# Designing an antibody against dihydroneopterin aldolase

The target is dihydroneopterin aldolase from Eikenella: MDTVFLHGLKAQTLIGVFDWERRQPQTVLLDIDIRADLGAAEKSDNVADTISYAEAAELVTAALAGQQFFLLEALAGYVAQLLLKHFPSCESVRIKAVKPGILPGVASVGVVMERGRVEAT

The starting antibody Fv, with its heavy (H:) and light (L:) chains each numbered sequentially: VH: EVQLVQSGAEVKKPGSSVKVSCKASGGKFSLQIISWVRQAPGQGLEWMGGIFPVIDDTNYAQKFQGRVTITADESTSTAYMELSSLRSEDTAVYYCARLKLNLAEKSIWGQGTLVTVSS VL: NFMLTQPHSVSESPGKTVTISCTRSSGRITYGNVYWYQQRPGSAPTTVIYRNDKRPSGVPDRFSGSIDSSSNSASLTISGLKTEDEADYYCQSRDFYTGHIVFGGGTKLTVL

Backbone model:
């Protein structure tokens, strides 16, 4: 099982429970690992046989711009389901979602969530 | 510059269905959430549902669940709203709109489509 | 979903100030951003306030929006009223859990 990844993807969304967080968008940092069999793309050298990381980045960024969340868990779960739905060849995704610098003495806070196609409802 | 252009006015009989189209120009259609909002004569705005075309993700107001179907055709940049089992109370102007909820400064609205349900 | 309650009508004289309330029935008003729309007869709505208190470009600064957590409400304030401000005004928010869009019942502003 192979991996297509996007690390350090910046996306703006409404995230958090405090009033100031509801008033303005924040930038979250995303590391995304998309697990799939890339054997066909390896043989064909055809972009149609792989998962486009450029398309994934555009999709995630656009979708989050239209969404809002209280919790990073909800945000990460939403991103995982979005990618599983859009890319039929995706077997699982791992999402790390980070809000930088929001707690005193803590450089960043975040969640890491992994979701597979068998876990979809 | 984004524009939404809707199909023309329709007169329908009770019990029939109507399908209103909404053609988008400008921007990336598949990445834009399209909502449908109606307004009966002299009444307020009522959200019916919406679609995120790229993943065919629909969301319907409870009142319309079971009667409304919202679809999108990415190849023509066109969204559709179909309302079945029409009643006289469904007489309204039907709008498609891009209600950009989090980051957008302005919503974009179609010109509206009058649907009249009468015998 | 929750409801957004607006007064049915308000009226005021040119040059004066009017405030239109928008009260949320359940859950906190701060759970979602509030948008305000102006609609003149025969026209589609247009945005006058987005994300609670921000004006789109081209909207006069005499339009302002605010949130009051203690009364669980949003307000649209129009100062220096002009006869052209006579219109219907709607607040709108989104149910955080369902993703449904909720409009207020609308307020007819008459400028006398």
């Amino acid at each position: 099982m192979d991996t297509v990844f996007l690390h350090g993807l910046k996306a703006q969304t409404l995230i958090g429970v405090f009033d100031w967080e509801r008033r303005q968008p924040q930038t979250v940092l995303l590391d995304i690992d998309i697990r799939a069999d890339l054997g066909a793309a390896e043989k064909s050298d055809n972009v149609a046989d792989t998962i486009s990381y450029a398309e994934a980045a555009e999709l995630v960024t656009a979708a989050l711009a239209g969404q809002q969340f209280f919790l990073l868990e909800a945000l990460a779960g939403y991103v995982a389901q979005l990618l599983l739905k859009h890319f039929p060849s995706c077997e699982s995704v791992r999402i790390k979602a980070v809000k930088p610098g929001i707690l005193p003495g803590v450089a960043s806070v975040g969640v890491v969530m992994e979701r597979g196609r068998v876990e979809a409802t | 510059e984004v524009q939404l252009v809707q199909s023309g006015a329709e007169v329908k009989k009770p019990g029939s269905s109507v399908k209103v189209s909404c053609k988008a120009s400008g921007g990336k259609f598949s990445l834009q959430i399209i909502s449908w909002v109606r307004q009966a004569p002299g009444q307020g705005l009522e959200w019916m549902g919406g679609i995120f075309p790229v993943i065919d993700d629909t969301n319907y107001a409870q009142k319309f669940q079971g009667r409304v179907t919202i679809t999108a055709d990415e190849s023509t940049s066109t969204a559709y709203m179909e309302l079945s089992s029409l009643r006289s109370e469904d007489t309204a102007v039907y709008y498609c709109a891009r209600l950009k909820l989090n980051l957008a400064e302005k919503s974009i609205w179609g010109q509206g489509t009058l649907v009249t349900v009468s015998s | 979903n929750f409801m957004l309650t607006q007064p049915h009508s308000v009226s005021e004289s040119p040059g004066k100030t009017v405030t239109i309330s928008c009260t949320r029935s359940s859950g906190r008003i701060t759970y979602g951003n509030v948008y305000w729309y102006q609609q003149r007869p025969g026209s589609a709505p247009t945005t006058v306030i987005y994300r609670n208190d921000k004006r789109p470009s081209g909207v006069p600064d005499r339009f302002s929006g605010s949130i009051d957590s203690s009364s669980n409400s949003a307000s649209l304030t129009i100062s220096g009223l002009k006869t052209e401000d006579e219109a219907d005004y709607y607040c709108q928010s989104r149910d955080f859990y369902t993703g449904h869009i909720v409009f207020g019942g609308g307020t007819k502003l008459t400028v006398l």

Every structure and binding outcome described here is predicted by computation, not measured.

## Round 1: L:Tyr97 to Ser

What happens when a small, polar serine replaces L:Tyr97 in CDR-L3? The tyrosine's contacts are unknown, since the starting design cannot be placed reliably on the target.

Predicted affinity falls, and tyrosine stays. The variant's position is also uncertain, so no contacts explain the loss.

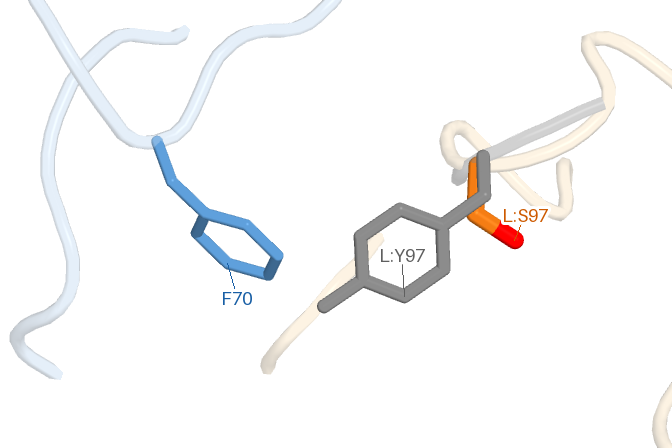
L:Tyr97 to Ser, with the old side chain in gray, the new one in orange and target Phe70 in blue. The close-ups each come from a single predicted structure, whose polar contacts are dashed; the description keeps to bonds found in a majority of the models.

## Round 2: L:Tyr97 to Leu

Can leucine, hydrophobic but not aromatic, stand in for the same tyrosine, whose partners remain unknown?

This variant is a poorer predicted binder than the start and is set aside. It has no dependable placement either, though the two results suggest that tyrosine's ring or hydroxyl is useful.

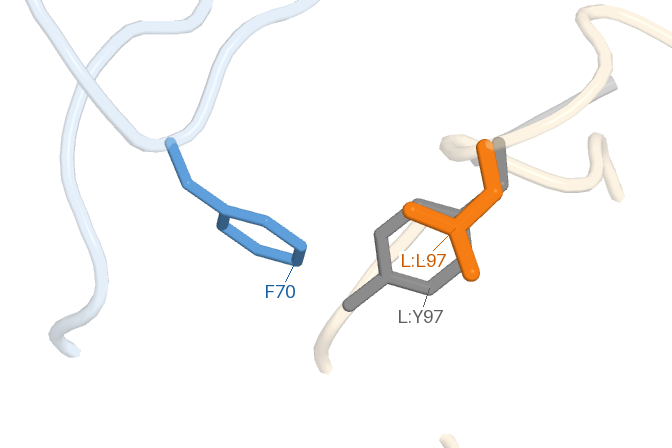
L:Tyr97 to Leu, shown with target Phe70.

## Round 3: L:Gly32 to Ser

L:Gly32 in CDR-L1 has no side chain and no contacts that can be assigned. What does serine do here?

The mutation is predicted to improve binding and is carried forward. The antibody now takes a defined position, with L:Ser32 just brushing target Gln68. So faint a contact explains little, but replacing flexible glycine may steady the loop.

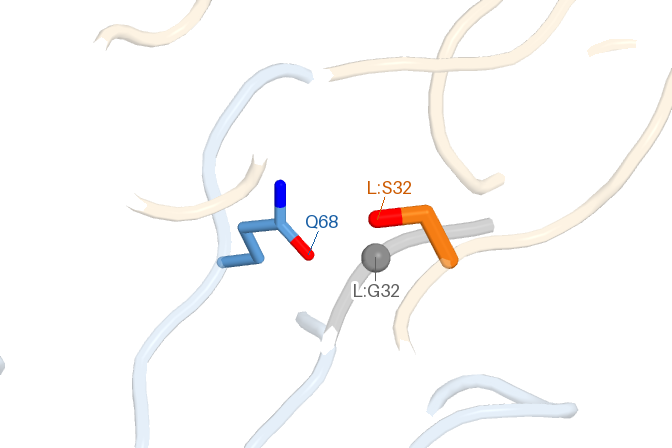
L:Gly32 to Ser, shown with target Gln68.

## Round 4: H:Ile55 to Leu

H:Ile55 in CDR-H2 rests against Leu82, Lys85 and His86 on a target helix, and its backbone hydrogen-bonds to Lys85. How does its isomer leucine compare?

Predicted affinity falls sharply against the best design so far, so isoleucine stays. The antibody loses its clear placement. Since both residues are equally large and hydrophobic, the position of the branch probably matters.

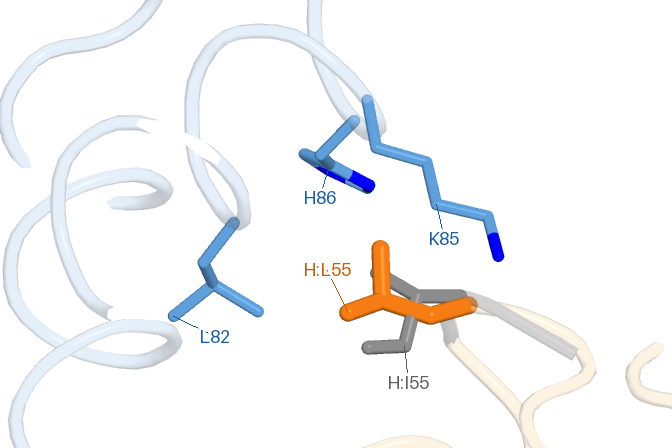
H:Ile55 to Leu, laid onto the earlier design's pose, with target Leu82, Lys85 and His86.

## Round 5: H:Val54 to Phe

Next door, H:Val54 touches target Leu59 and His86. What comes of enlarging it to phenylalanine?

The result is a far poorer predicted binder, and valine is kept. No reliable arrangement of the complex emerges. The ring may be too large for the space beside these helical target residues.

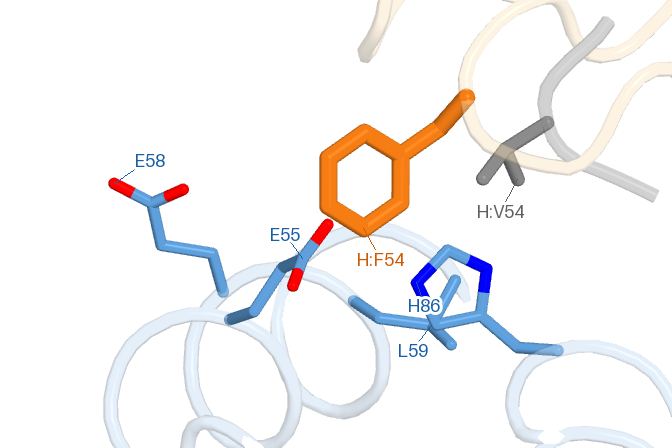
H:Val54 to Phe, shown with target Glu55, Glu58, Leu59 and His86.

## Round 6: L:Phe96 to Gly

L:Phe96 in CDR-L3 lies against target Arg22, Gln68, Phe69 and Phe70. What if glycine takes its place?

The mutation is predicted to impair binding and is dropped. Glycine only grazes target Gln68 and Phe70, probably leaving this partly aromatic loop without enough nonpolar cover.

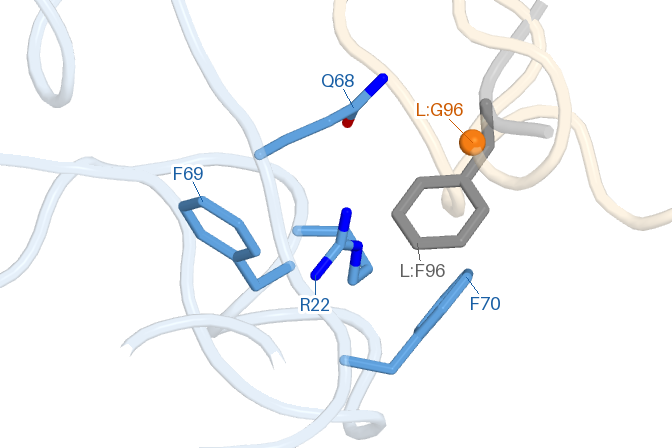
L:Phe96 to Gly, shown with target Arg22, Gln68, Phe69 and Phe70.

## Round 7: H:Asn102 to Ile

H:Asn102 in CDR-H3 touches target Leu14 and Ala65 and hydrogen-bonds to the backbone of Ala65 and Gln67. How does hydrophobic isoleucine fare here?

Predicted affinity falls, so asparagine remains. The variant cannot be positioned with confidence. Isoleucine gives up the side-chain hydrogen bonds, and its branch next to the backbone may prevent a fit good enough to compensate.

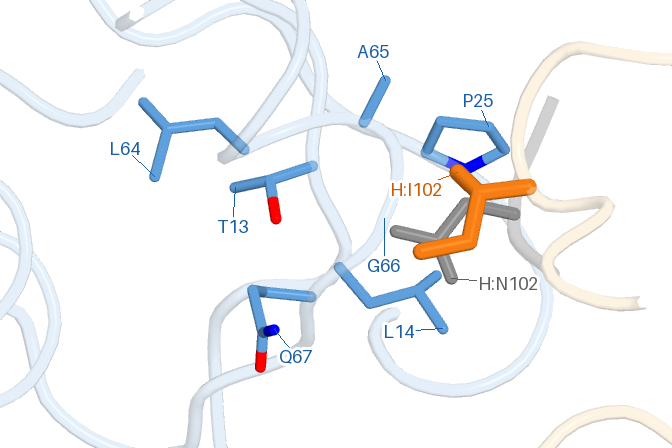
H:Asn102 to Ile, with target residues including Leu14, Ala65 and Gln67.

## Round 8: L:Phe96 to Val

What does compact valine do in place of L:Phe96, whose ring meets target Arg22, Gln68, Phe69 and Phe70?

Predicted affinity rises greatly, and valine joins L:Ser32 in the best design so far. It sits against target Gln68 and Phe70, while L:Asn33 gains a hydrogen bond to the backbone of target Arg22. Valine plausibly supplies the packing that glycine lacks, yet takes less room than phenylalanine, letting CDR-L1 settle closer.

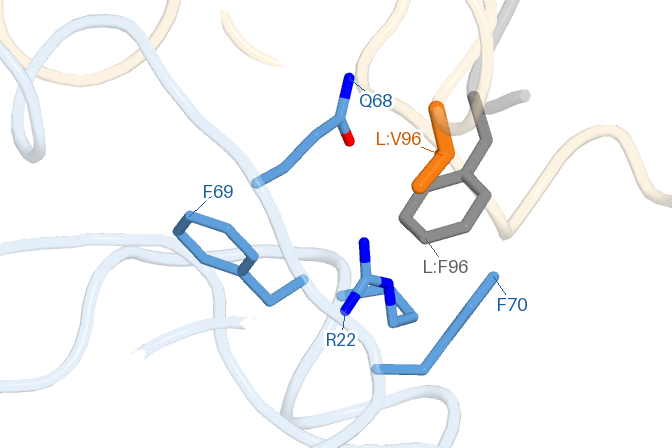
L:Phe96 to Val, shown with target Arg22, Gln68, Phe69 and Phe70.

## Round 9: L:Ser32 to Thr

L:Ser32 now hydrogen-bonds to target Gln68. What is the effect of threonine, which keeps the hydroxyl and adds a methyl group?

It is predicted to impair binding severely, so serine stays. Threonine loses that bond and only skims target Arg22, while L:Asn33 loses contact with target Arg23. The methyl probably crowds a tight spot and displaces the hydroxyl.

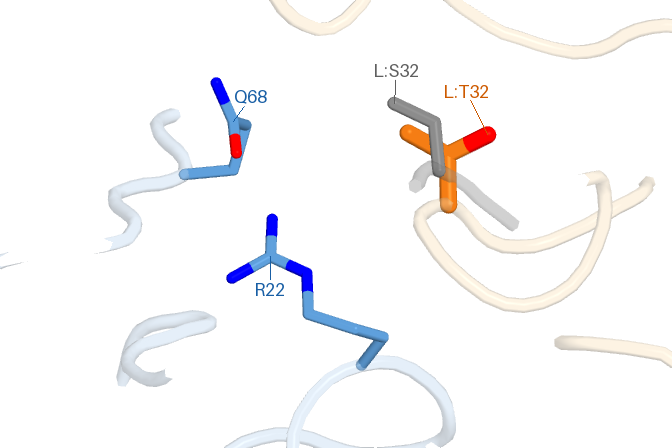
L:Ser32 to Thr, shown with target Arg22 and Gln68.

## Round 10: L:Asn33 to Asp

L:Asn33 in CDR-L1 hydrogen-bonds to the backbone of target Arg22 and leans on Arg23. How does negatively charged aspartate do beside these arginines?

The variant is a much poorer predicted binder and is discarded. Its placement is uncertain. Aspartate's side chain cannot donate a hydrogen bond as asparagine's can, and burying its charge may cost more than the arginines repay.

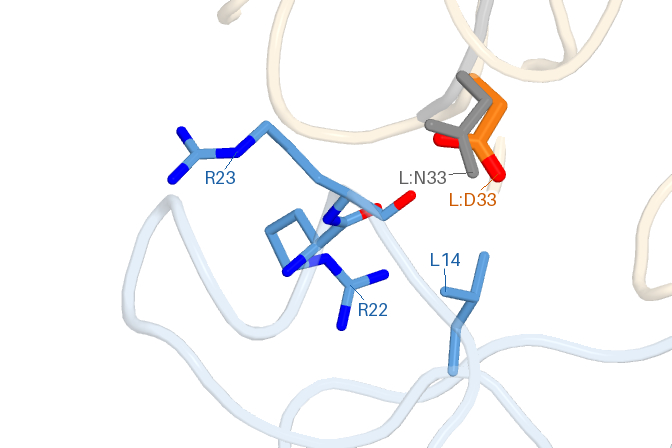
L:Asn33 to Asp, laid onto the earlier design's pose, with target Leu14, Arg22 and Arg23.

## Round 11: L:Asn33 to Leu

What if the same asparagine, with its bond to target Arg22 and contact with Arg23, becomes nonpolar leucine?

This gives a better predicted binder, and leucine is carried forward. It nestles against target Leu14 and Pro25. Elsewhere, L:Arg94 gains contact with target Gln68, and H:Asn102 loses its contact with target Leu14. Hydrophobic packing seems to outweigh the lost hydrogen bond, and a nonpolar site would also fit the aspartate result.

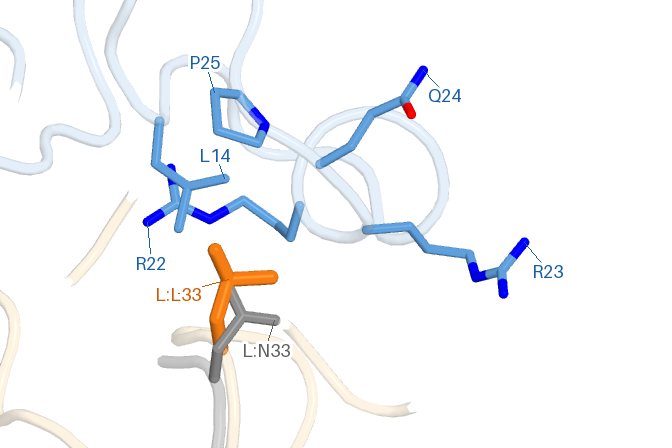
L:Asn33 to Leu, shown with target Leu14, Arg22, Arg23, Gln24 and Pro25.

## Round 12: L:Tyr31 to Asp

L:Tyr31 in CDR-L1 touches target Phe70, and its backbone hydrogen-bonds to target Arg22. What changes with aspartate?

Predicted affinity stays about level, and tyrosine is retained. Aspartate keeps both contacts, suggesting that the ring is dispensable. L:Arg28 gains a hydrogen bond to the backbone of target Val17, while L:Arg94 loses one to target Gln67, and these changes may cancel.

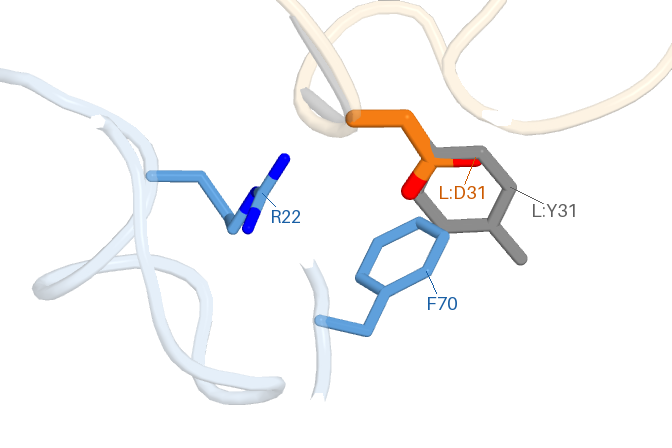
L:Tyr31 to Asp, shown with target Arg22 and Phe70.

## Round 13: L:Arg51 to Tyr

L:Arg51 in CDR-L2 rests on target Pro25. How does a tyrosine ring compare?

Predicted binding is essentially unchanged, so arginine stays. Tyrosine meets the same proline, which suggests that this contact needs side-chain surface more than positive charge.

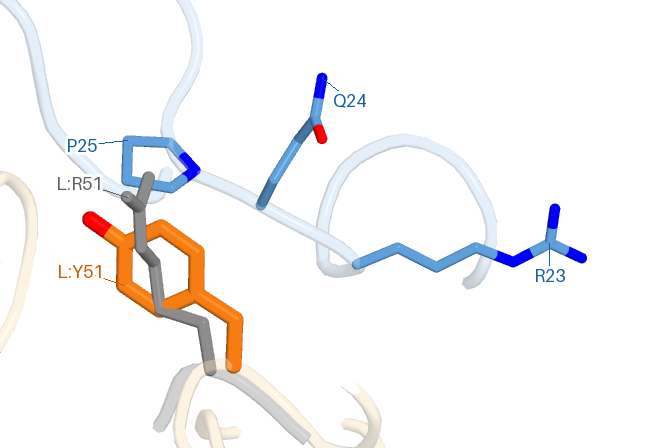
L:Arg51 to Tyr, shown with target Arg23, Gln24 and Pro25.

## Round 14: H:Asp56 to Gly

H:Asp56 in CDR-H2 makes only glancing contact with target Lys85. What follows if it becomes glycine?

The variant is a comparable predicted binder and is not adopted. Glycine has no consistent target contact, but neighboring H:Asp57 forms a salt bridge with target Lys85, perhaps making up for the missing charge.

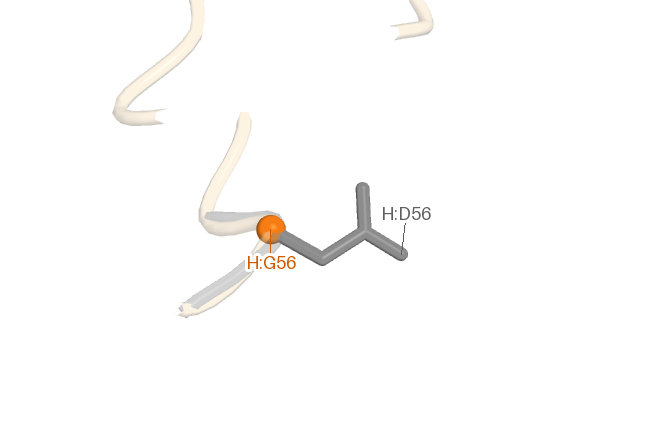
H:Asp56 to Gly, with no target residue close enough to be drawn.

## Round 15: H:Asn102 to Leu

H:Asn102 still touches target Ala65 and hydrogen-bonds to the backbone of Ala65 and Gln67. What does leucine do in its place?

The mutation is predicted to improve binding and is kept. Leucine lies against target Thr13 and Ala65, and its backbone hydrogen-bonds to that of Ala65. H:Ile33 gains contact with target Gly66, while L:Leu33 loses contact with target Pro25.

Branching farther from the backbone may let leucine fit where isoleucine does not. That comparison is imperfect, because the light chain has gained two mutations since round 7.

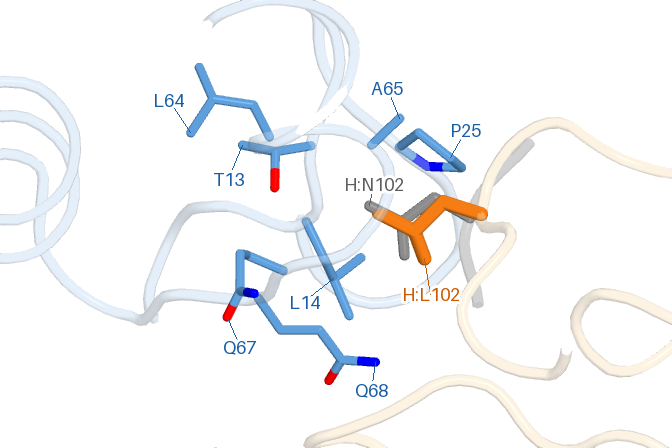
H:Asn102 to Leu, with target residues including Thr13, Ala65 and Gln67.

## Round 16: H:Leu102 to Phe

With H:Leu102 touching target Thr13 and Ala65 and bonded to the latter's backbone, how does the larger phenylalanine fare?

Predicted affinity falls, and leucine stays. The ring reaches target Thr13, Leu14, Pro25 and Ala65, and L:Leu33 regains target Pro25. However, the backbone hydrogen bond disappears, H:Ile33 leaves target Gly66, and H:Leu103 leaves target Pro25. The ring probably makes its extra contacts at the expense of the surrounding fit.

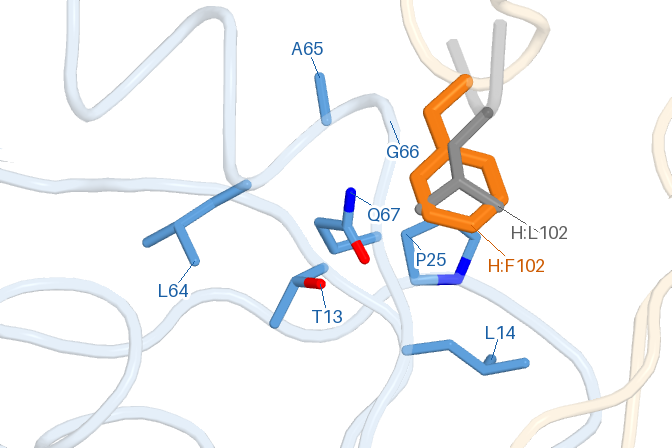
H:Leu102 to Phe, with target residues including Thr13, Leu14, Pro25 and Ala65.

## The resulting design

The best design overall comes from round 15 and is a far better predicted binder than the start, with a confidently modelled interface. It carries L:Gly32 to Ser, L:Asn33 to Leu, L:Phe96 to Val and H:Asn102 to Leu.

Its sequence: VH: EVQLVQSGAEVKKPGSSVKVSCKASGGKFSLQIISWVRQAPGQGLEWMGGIFPVIDDTNYAQKFQGRVTITADESTSTAYMELSSLRSEDTAVYYCARLKLLLAEKSIWGQGTLVTVSS VL: NFMLTQPHSVSESPGKTVTISCTRSSGRITYSLVYWYQQRPGSAPTTVIYRNDKRPSGVPDRFSGSIDSSSNSASLTISGLKTEDEADYYCQSRDVYTGHIVFGGGTKLTVL

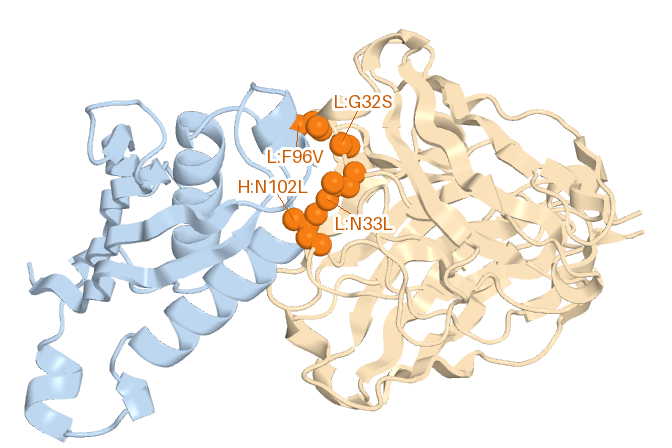
The whole final complex, with the target in pale blue, the binder in pale orange and side chains that differ from the start as orange spheres.

## What this target wants from a binder

The predictions favor closely fitted aliphatic side chains of moderate size. In the light chain, L:Val96 covers target Gln68, Phe69 and Phe70, and L:Leu33 meets target Leu14 and Arg23. In the heavy chain, H:Leu102 fits against target Thr13 and Ala65, H:Val54 against target Leu59, and H:Ile55 against target Leu82, Lys85 and His86. Also favored are a small hydrogen-bonding side chain, L:Ser32, facing target Gln68, and an aromatic one, L:Tyr97, against target Phe70.

The modelled interface includes further packing by H:Leu31, H:Ile33, H:Phe52 and H:Leu103, and salt bridges from H:Lys28 to target Glu58 and from L:Arg28 to target Asp19, though no round mutates these residues. L:Tyr31, L:Arg51 and H:Asp56 each tolerate the one replacement tried.

The predictions argue against phenylalanine at H:54, H:102 or L:96, glycine at L:32 or L:96, aspartate at L:33, and serine or leucine at L:97. They also disfavor threonine at L:32, leucine at H:55 and, with less certainty, isoleucine at H:102. Each of these three closely resembles the preferred residue, so this surface appears to select for shape as well as chemistry.